The binder covers a surface of an ABM domain-containing protein from Gammaproteobacteria where a helical stretch runs alongside several strands. Acidic side chains flank a largely nonpolar patch there. The binder is a nanobody (VHH), and residues are numbered sequentially along each chain. Every structure and binding outcome described here is computed, not measured.

Target sequence: MIIVKGSFPIKEDEQPDALALVQALASASRGERGCLAYEVYLQADAPRVIMVWQQWSNLDALEIHFGSEHVGAFLDAIPDMIDGDVTSARFDVSSMDGDPIVEEVGEIVPMVLADNIILH

Starting nanobody: DVQLVESGGGLVQPGGSLRLSCAASGDTSNILIMGWYRQAPGKQRELVATISSSRNTIYADSVKGRFTISRDNAKNTVYLQMNSLRPEDTAVYYCNARDTANLVLLKRYWGQGTLVTVSS

Here is the predicted structure of the unmutated complex.
């Protein structure tokens, strides 16, 4: 499983429009095969900072996402709203504890990042 | 920066074939997605095909079965084999690349375009 985190510092007067764009990106991305989660947050102490938290089943799913039309549409619209450095990070996850992100009921391998990865 | 140079456009009869090439040069270390867009006179630019460095492909419905995208990662070059060409394929074809150094704000590069004309 791959986690991608992003942070968008937005111009104060653009924040509602930028939030709508990020939410549209999240909604379209959740429809992709291998998108396990795409969540949108505001930073509590600085709500002009929009944060995204993404989970992808494998690297191929993430690569298909990068080439998608809805990512292209987002990249067309968002740059003029940015006020500061956009940061991102990738985390490769081999195991996790807690609630399952994706679970198929009744399977011996209840959750898969790739065919050979088992999540709690 | 990244520079994209297209070649292979020209005039062809209906039912004919062309092969487009696009070479990327410069700082190409993070170029993950390459592809082709086209724009006919008086129309919006549209996706034709994309290919990832892992060779995951996306095709527009209008070109499936006729066009094949391929990639040489060592040369940072993408190819578009266009078969069974039709008058409606007449357009300027643009090479595109997506840089994934930032995982949420992908930088995009465009070539200058190469003209394909399909006419009797």
């Amino acid at each position: 499983m791959i986690i991608v985190k992003g942070s968008f510092p937005i111009k104060e007067d653009e924040q509602p429009d930028a939030l709508a764009l990020v939410q549209a990106l999240a909604s379209a991305s959740r429809g992709e095969r291998g998108c396990l989660a795409y969540e949108v947050y505001l930073q509590a102490d600085a709500p002009r900072v929009i944060m995204v938290w993404q989970q992808w089943s494998n690297l191929d799913a993430l690569e298909i996402h990068f080439g998608s039309e809805h990512v292209g549409a987002f990249l067309d619209a968002i740059p003029d709203m940015i006020d500061g450095d956009v940061t991102s990070a990738r985390f490769d996850v081999s195991s996790m504890d807690g609630d399952p992100i994706v679970e198929e009921v009744g399977e011996i391998v209840p959750m898969v990042l790739a065919d050979n990865i088992i999540l709690h | 920066d990244v520079q994209l140079v297209e070649s292979g456009g020209g005039l062809v009869q209906p039912g004919g074939s062309l092969r487009l090439s696009c070479a990327a040069s410069g700082d190409t270390s993070n170029i993950l997605i390459m592809g082709w867009y086209r724009q006919a006179p008086g129309k919006q630019r549209e996706l034709v095909a994309t290919i990832s460095s892992s060779r995951n492909t996306i095709y527009a419905d209008s070109v499936k079965g006729r066009f094949t995208i391929s990639r040489d990662n060592a040369k940072n070059t993408v190819y578009l084999q266009m078969n069974s060409l039709r008058p409606e394929d007449t357009a300027v074809y643009y090479c595109n690349a997506r840089d994934t150094a930032n995982l949420v704000l992908l930088k995009r590069y465009w070539g200058q375009g190469t003209l394909v004309t399909v006419s009797s």

At the outset, the nanobody's CDR1 lies against target Phe66 and Gly67, and CDR2 meets target Glu63 and Ile64. CDR3 extends from the helical stretch to the strands, where it hydrogen bonds with target Val86 and Ser88. Each variant is built on, and compared with, the best design so far, called the template.

The first variant has arginine in place of Ser54, a CDR2 residue that hydrogen bonds to target Glu63. The mutation is predicted to weaken binding. Arginine contacts target Leu59 and Glu63 and forms a salt bridge with Asp60, but binder Arg98 and Thr100 lose contacts around target Phe66 to Ser68. Accommodating the longer side chain may disturb CDR3.

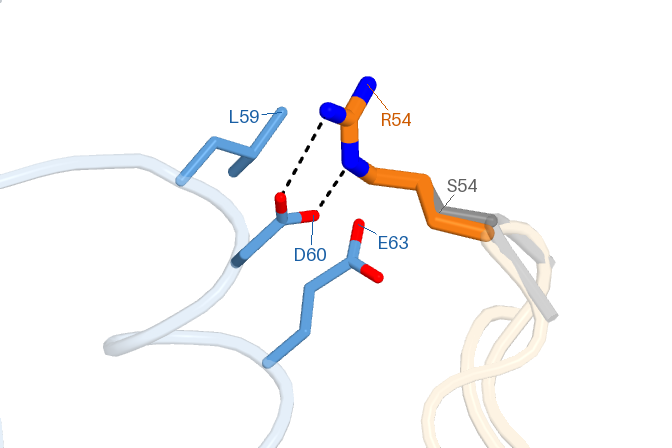
Arginine (orange) in place of binder Ser54 (gray), with target Leu59, Asp60 and Glu63 in blue. Only one of the repeated predictions is pictured each time, with dashes for its possible hydrogen bonds; the text follows the consensus of the predictions, so the two can differ.

In CDR3, proline is tested in place of Asn102, which hydrogen bonds to the backbone of target Val86. Predicted affinity falls sharply. The model finds no reliable placement for the binder. Proline cannot donate a hydrogen bond and restricts the backbone, either of which could unsettle the loop.

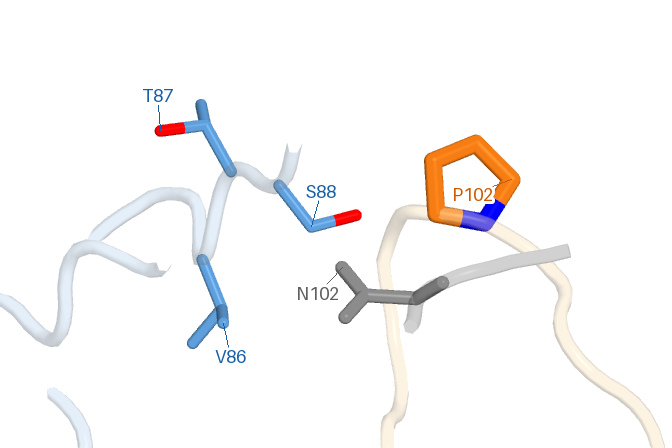
Proline in place of binder Asn102, overlaid on the earlier pose, near target Val86, Thr87 and Ser88.

Leucine in place of Asn102 alters the same contact with target Val86. It is predicted to be very damaging, again leaving the binding position uncertain. Leucine is close to asparagine in size, which suggests that the polar amide, or the loop shape it supports, matters.

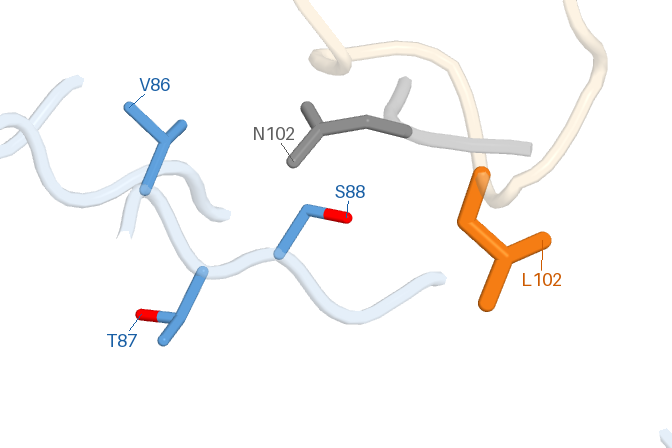
Leucine in place of binder Asn102, beside target Val86, Thr87 and Ser88.

The next variant carries threonine in place of Leu103. This CDR3 leucine rests against target Val4, Phe66, Ser88, Ala89 and Arg90, and its backbone hydrogen bonds to Ser88. The mutation is expected to hurt badly. No dependable complex emerges, plausibly because a smaller, polar side chain covers this mostly nonpolar site poorly.

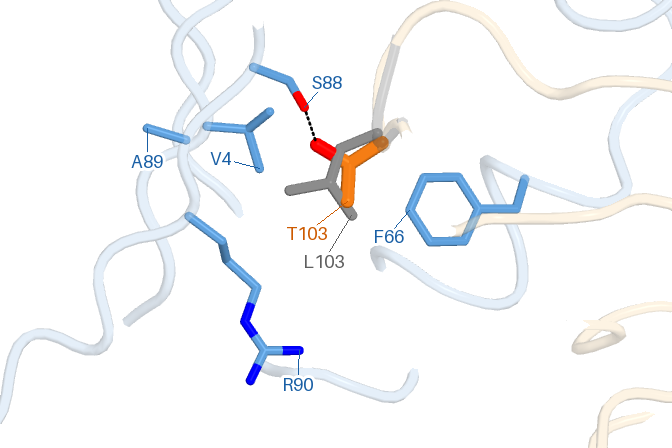
Threonine in place of binder Leu103, among target Val4, Phe66, Ser88, Ala89 and Arg90.

Another variant combines methionine in place of Leu32, valine in place of Ser54 and isoleucine in place of Leu103. In the template, Leu32 grazes target Glu63 and Phe66, Ser54 bonds to Glu63, and Leu103 lies between Val4 and Phe66. The combination is predicted to be very harmful. Valine cannot keep the serine's hydrogen bond, but without a trustworthy structure no single mutation can be blamed.

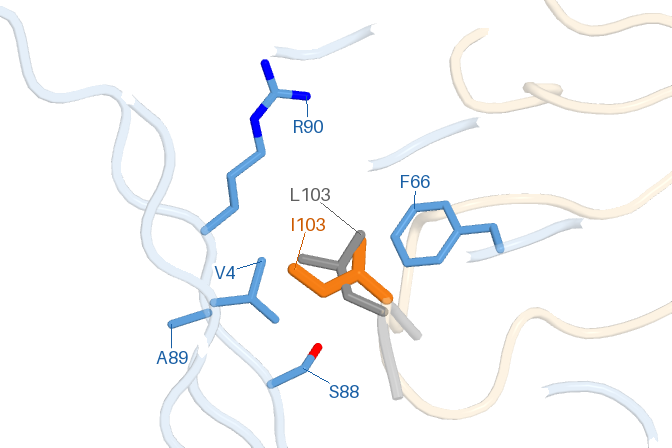
Isoleucine in place of binder Leu103, with target Val4, Phe66 and Ser88 to Arg90.

Isoleucine in place of Leu103 is then paired with tyrosine in place of Leu32 and leucine in place of Ile58. Like Leu32, binder Ile58 is peripheral, only brushing target Ile64 and Gly67. Predicted affinity drops steeply. The binder's placement is unresolved, and although the shared mutation at 103 is a suspect, neither variant isolates it.

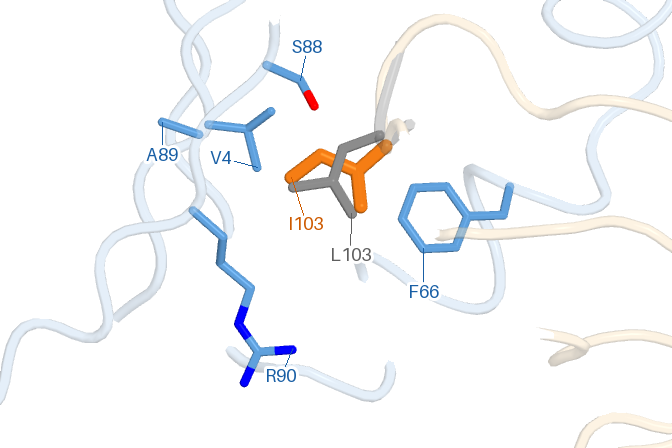
Isoleucine in place of binder Leu103, facing target Val4, Phe66 and Arg90.

Further along CDR3, isoleucine is introduced in place of Leu105, which contacts target Val86. This is predicted to be advantageous, and the variant becomes the template. Isoleucine keeps Val86 and also reaches target Phe8 and Phe74, while binder Val104 trades target Gly6 and Phe8 for Val52. The added hydrophobic contact may outweigh the loss of the hydrogen bond from binder Asn102 to Val86.

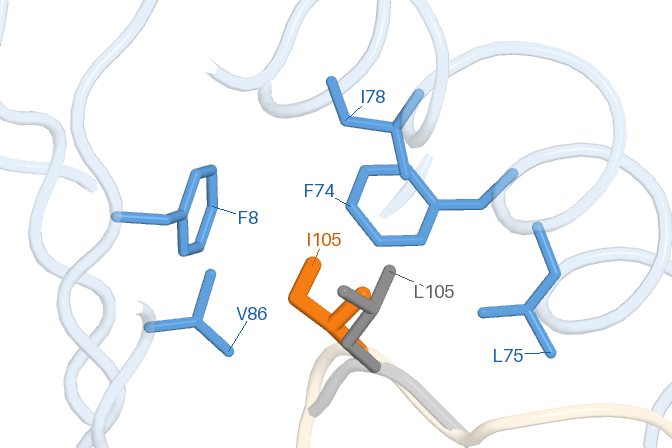
Isoleucine in place of binder Leu105, with target Phe8, Phe74, Leu75, Ile78 and Val86.

The following variant has glycine in place of Asn102, proline in place of Val104 and glutamine in place of Arg108. Asn102 now only skims target Val86 to Ser88, Val104 touches Val52, and Arg108 engages Leu75 and forms a salt bridge with Asp76. The set is predicted to weaken binding greatly. Glycine makes little contact, proline meets target Val4 and Ser88, and glutamine hydrogen bonds to Asp76. Binder Leu103 loses target Val4 and Ala89, perhaps because the mutations on either side reshape the loop.

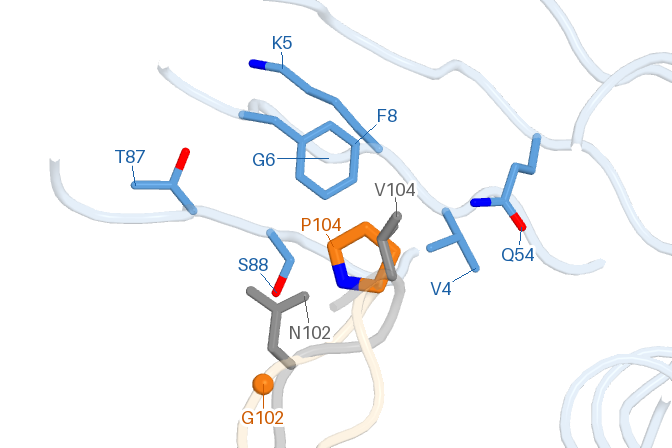
Proline in place of binder Val104 and glycine in place of Asn102, near target Val4, Phe8 and Ser88.

Lysine in place of Ser54 is next combined with threonine in place of Arg98 and phenylalanine in place of Thr100. Ser54 bonds to target Glu63, Arg98 to the backbone of Phe66 and Ser68, and Thr100 leans on Phe66. The result is predicted to be highly damaging. Lysine pairs with Glu63 and phenylalanine keeps Phe66, but threonine makes none of the arginine's hydrogen bonds, and binder Leu103 loses target Val4, Ser88 and Ala89. CDR3 may be less well anchored, though the mutations cannot be separated.

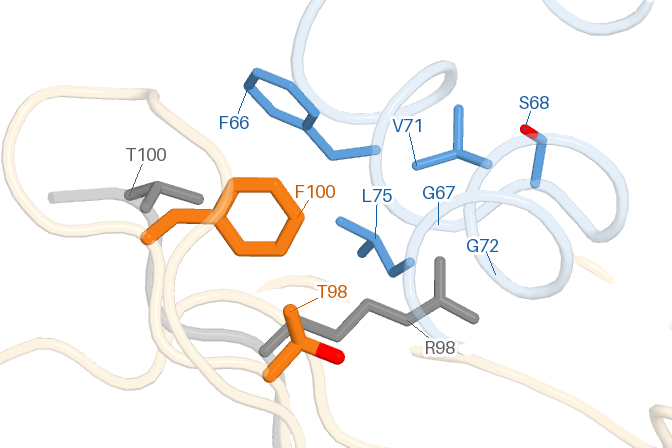
Threonine in place of binder Arg98 and phenylalanine in place of Thr100, with target Phe66, Gly67, Ser68 and Leu75.

A further variant carries glutamate in place of Thr100, lysine in place of Asn102 and tyrosine in place of Arg108. The original residues lie by target Phe66, Val86 and Asp76, respectively. These mutations are expected to hurt severely. With no credible binding geometry the cause stays open, although a charge beside Phe66 and the removal of the salt bridge are both candidates.

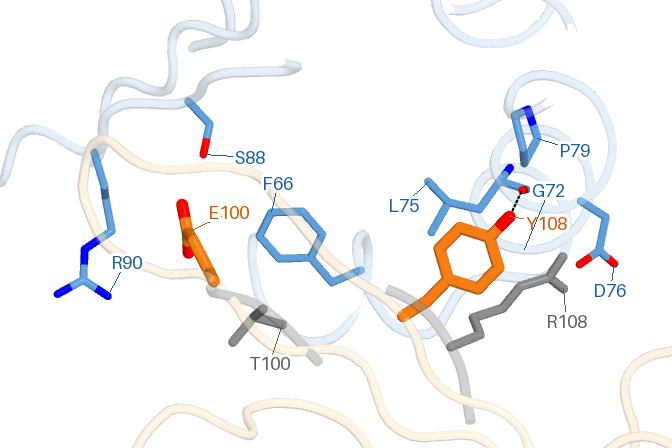
Tyrosine in place of binder Arg108 and glutamate in place of Thr100, with target Phe66, Leu75 and Asp76.

Isoleucine in place of Leu103 is now tested alone, at the site formed by target Val4, Phe66 and Ser88 to Arg90. Predicted affinity falls a long way. Isoleucine keeps most of these contacts and the backbone hydrogen bond, but no longer packs against Ser88. Binder Ile33 and Arg98 both lose target Gly67, and Arg98 loses its bond to Ser68. In this template, the altered shape seems to be paid for at the helical stretch.

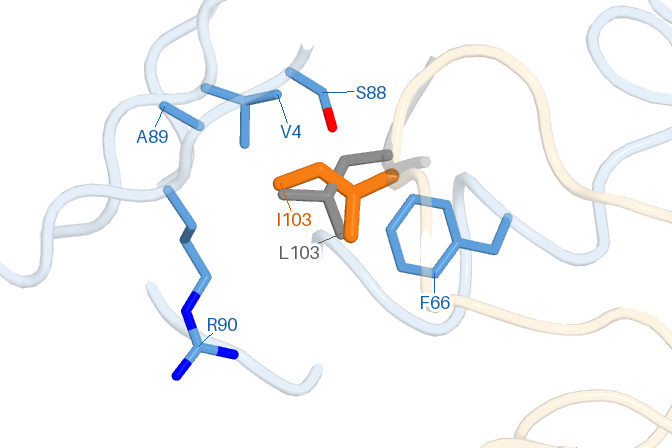
Isoleucine in place of binder Leu103, shown with target Val4, Phe66, Ser88, Ala89 and Arg90.

Arginine in place of Ser54, the hydrogen-bond partner of target Glu63, is revisited on the Ile105 template. It is predicted to be harmful. Arginine forms salt bridges with target Asp60 and Glu63, yet binder Arg98 again loses its bond to Ser68. The local gain apparently does not cover the cost elsewhere.

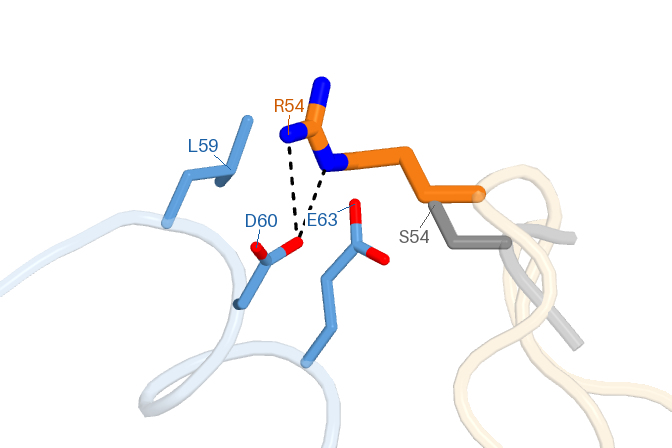
Arginine in place of binder Ser54, beside target Leu59, Asp60 and Glu63.

The next variant has valine in place of Ile33, isoleucine in place of Leu103 and glutamine in place of Arg108. Ile33 covers target Phe66 and Gly67, Leu103 spans Val4 and Phe66, and Arg108 binds Leu75 and Asp76. Together they are predicted to strengthen binding, and all three enter the template. Valine keeps both partners, isoleucine holds most of its site, and glutamine touches Leu75 and hydrogen bonds to Asp76. Binder Arg45 takes up a salt bridge with Asp76, while binder Thr50 and Ile58 gain target Gly67 and Ile64. Because Ile103 alone is predicted to be very damaging, its effect evidently depends on one or both companions, perhaps through a small adjustment in how the binder sits.

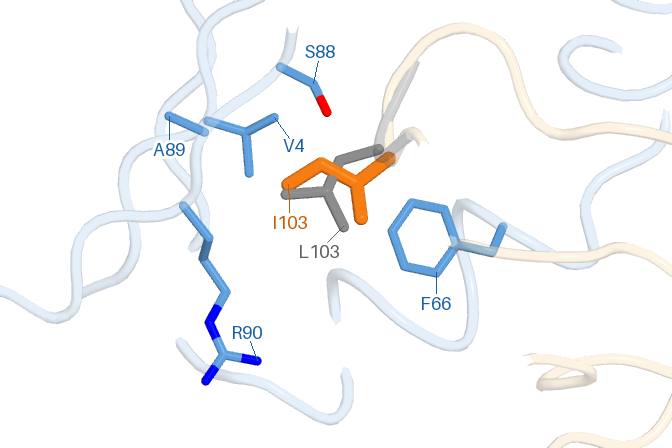
Isoleucine in place of binder Leu103, next to target Val4, Phe66, Ala89 and Arg90.

Arginine in place of Ser54 then joins valine in place of Ile58 and leucine in place of Ile105. In this template, Ser54 bonds to target Glu63, Ile58 contacts Ile64, Gly67 and Ser68, and Ile105 touches Phe8 and Ile82. Predicted affinity rises, and the variant becomes the template. Arginine pairs with Asp60 and Glu63, valine retains Ile64 and Gly67, and leucine returns to Val86. Binder Asn102 regains its bond to Val86, and this time Arg98 keeps Ser68. The altered surroundings may let arginine reach the acidic residues without displacing CDR3, but no one mutation can be credited.

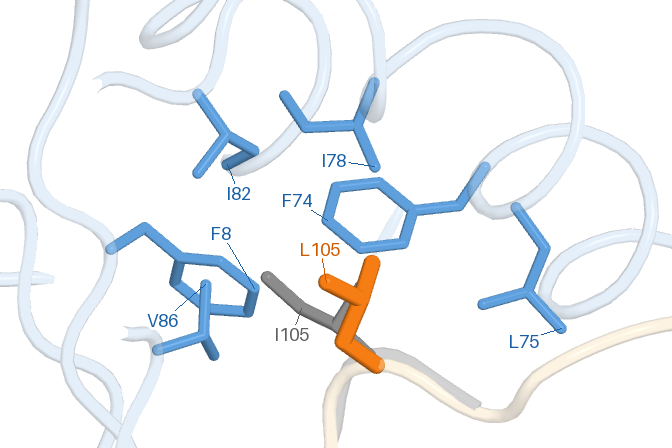
Leucine in place of binder Ile105, with target Phe8, Phe74, Ile82 and Val86.

Another variant introduces glutamine in place of Thr50, histidine in place of Ser52 and tryptophan in place of Asn102. These binder residues hydrogen bond, in turn, to target Gly67, to Glu63, and to Val86 and Ser88. The combination is predicted to be strongly harmful. The binder shifts, with glutamine still bonded to Gly67, histidine bonded to the Glu63 backbone, and tryptophan against Arg90 but parted from Val86. Binder Leu47 and Asn56 also lose contacts, suggesting that the larger side chains force a poorer fit.

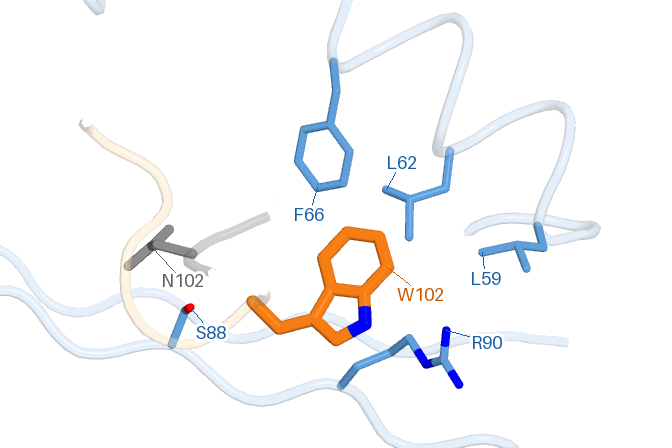
Tryptophan in place of binder Asn102, with the old binder overlaid on the new pose, near target Phe66, Ser88 and Arg90.

Histidine in place of Thr50 is tested with leucine in place of Asn102 and tryptophan in place of Ile103. Thr50 bonds to target Gly67, Asn102 bonds to Val86 and Ser88, and Ile103 contacts Val4, Phe66 and Arg90. This variant is expected to hurt greatly. Histidine preserves the Gly67 bond, but leucine touches Val86 without hydrogen bonding, and tryptophan loses Val4. Lost polar contacts and an ill-fitting ring may both contribute.

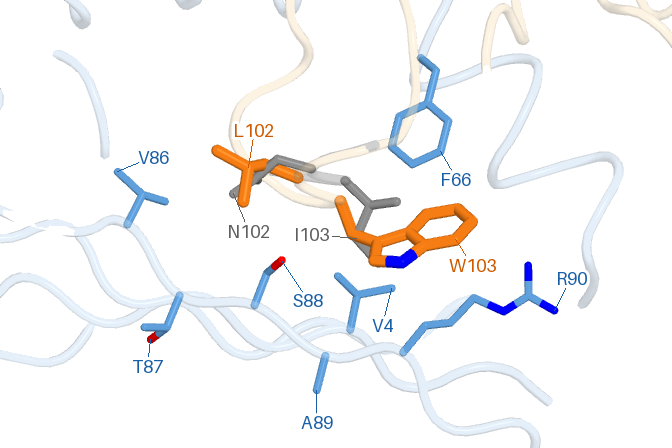
Tryptophan in place of binder Ile103 and leucine in place of Asn102, with target Val4, Phe66, Val86 and Arg90.

The best design overall carries Val33, Arg54, Val58, Ile103 and Gln108, with position 105 back at leucine. Its predicted affinity is far above that of the starting nanobody, and its interface is modelled with confidence.

Final nanobody: DVQLVESGGGLVQPGGSLRLSCAASGDTSNILVMGWYRQAPGKQRELVATISSRRNTVYADSVKGRFTISRDNAKNTVYLQMNSLRPEDTAVYYCNARDTANIVLLKQYWGQGTLVTVSS

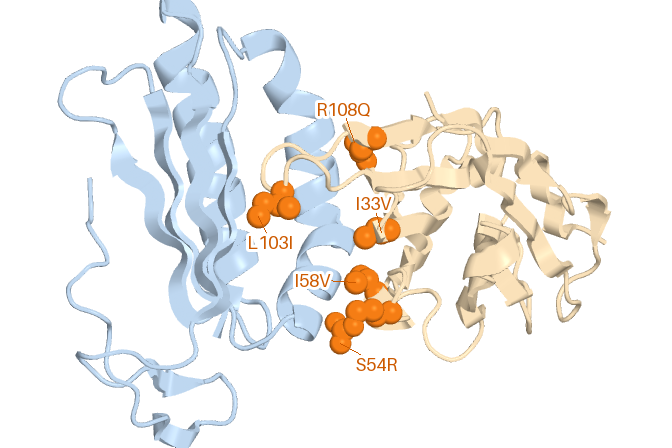
The final complex, with the target in pale blue, the binder in pale orange and side chains that differ from the start as orange spheres.

On this target, the predictions favor a binder that surrounds Phe66 and covers the adjacent strands with medium-sized aliphatic side chains. Binder positions 33 and 103 to 106 supply much of this surface, meeting target Val4, Phe8, Phe66, Leu75 and Val86. Position 103 suits leucine or, with the right companions, isoleucine, and its backbone bonds to target Ser88. Position 105 accepts either residue.

Polar contacts frame this patch. The predictions favor arginine at binder position 98 for the backbone of target Phe66 and Ser68, asparagine at 102 beside Val86 and Ser88, and small hydroxyl side chains at 50 and 52 for Gly67 and Glu63. Target Asp76 can be met by arginine or glutamine at 108. Arginine at 54 complements target Asp60 and Glu63, but is favored only in combination.

The predictions argue against replacing Asn102, against threonine at 103 and, less certainly because they appear only alongside other mutations, against bulky residues at 50, 52, 100 and 103. They also disfavor gaining a salt bridge at the expense of CDR3's hold on the target.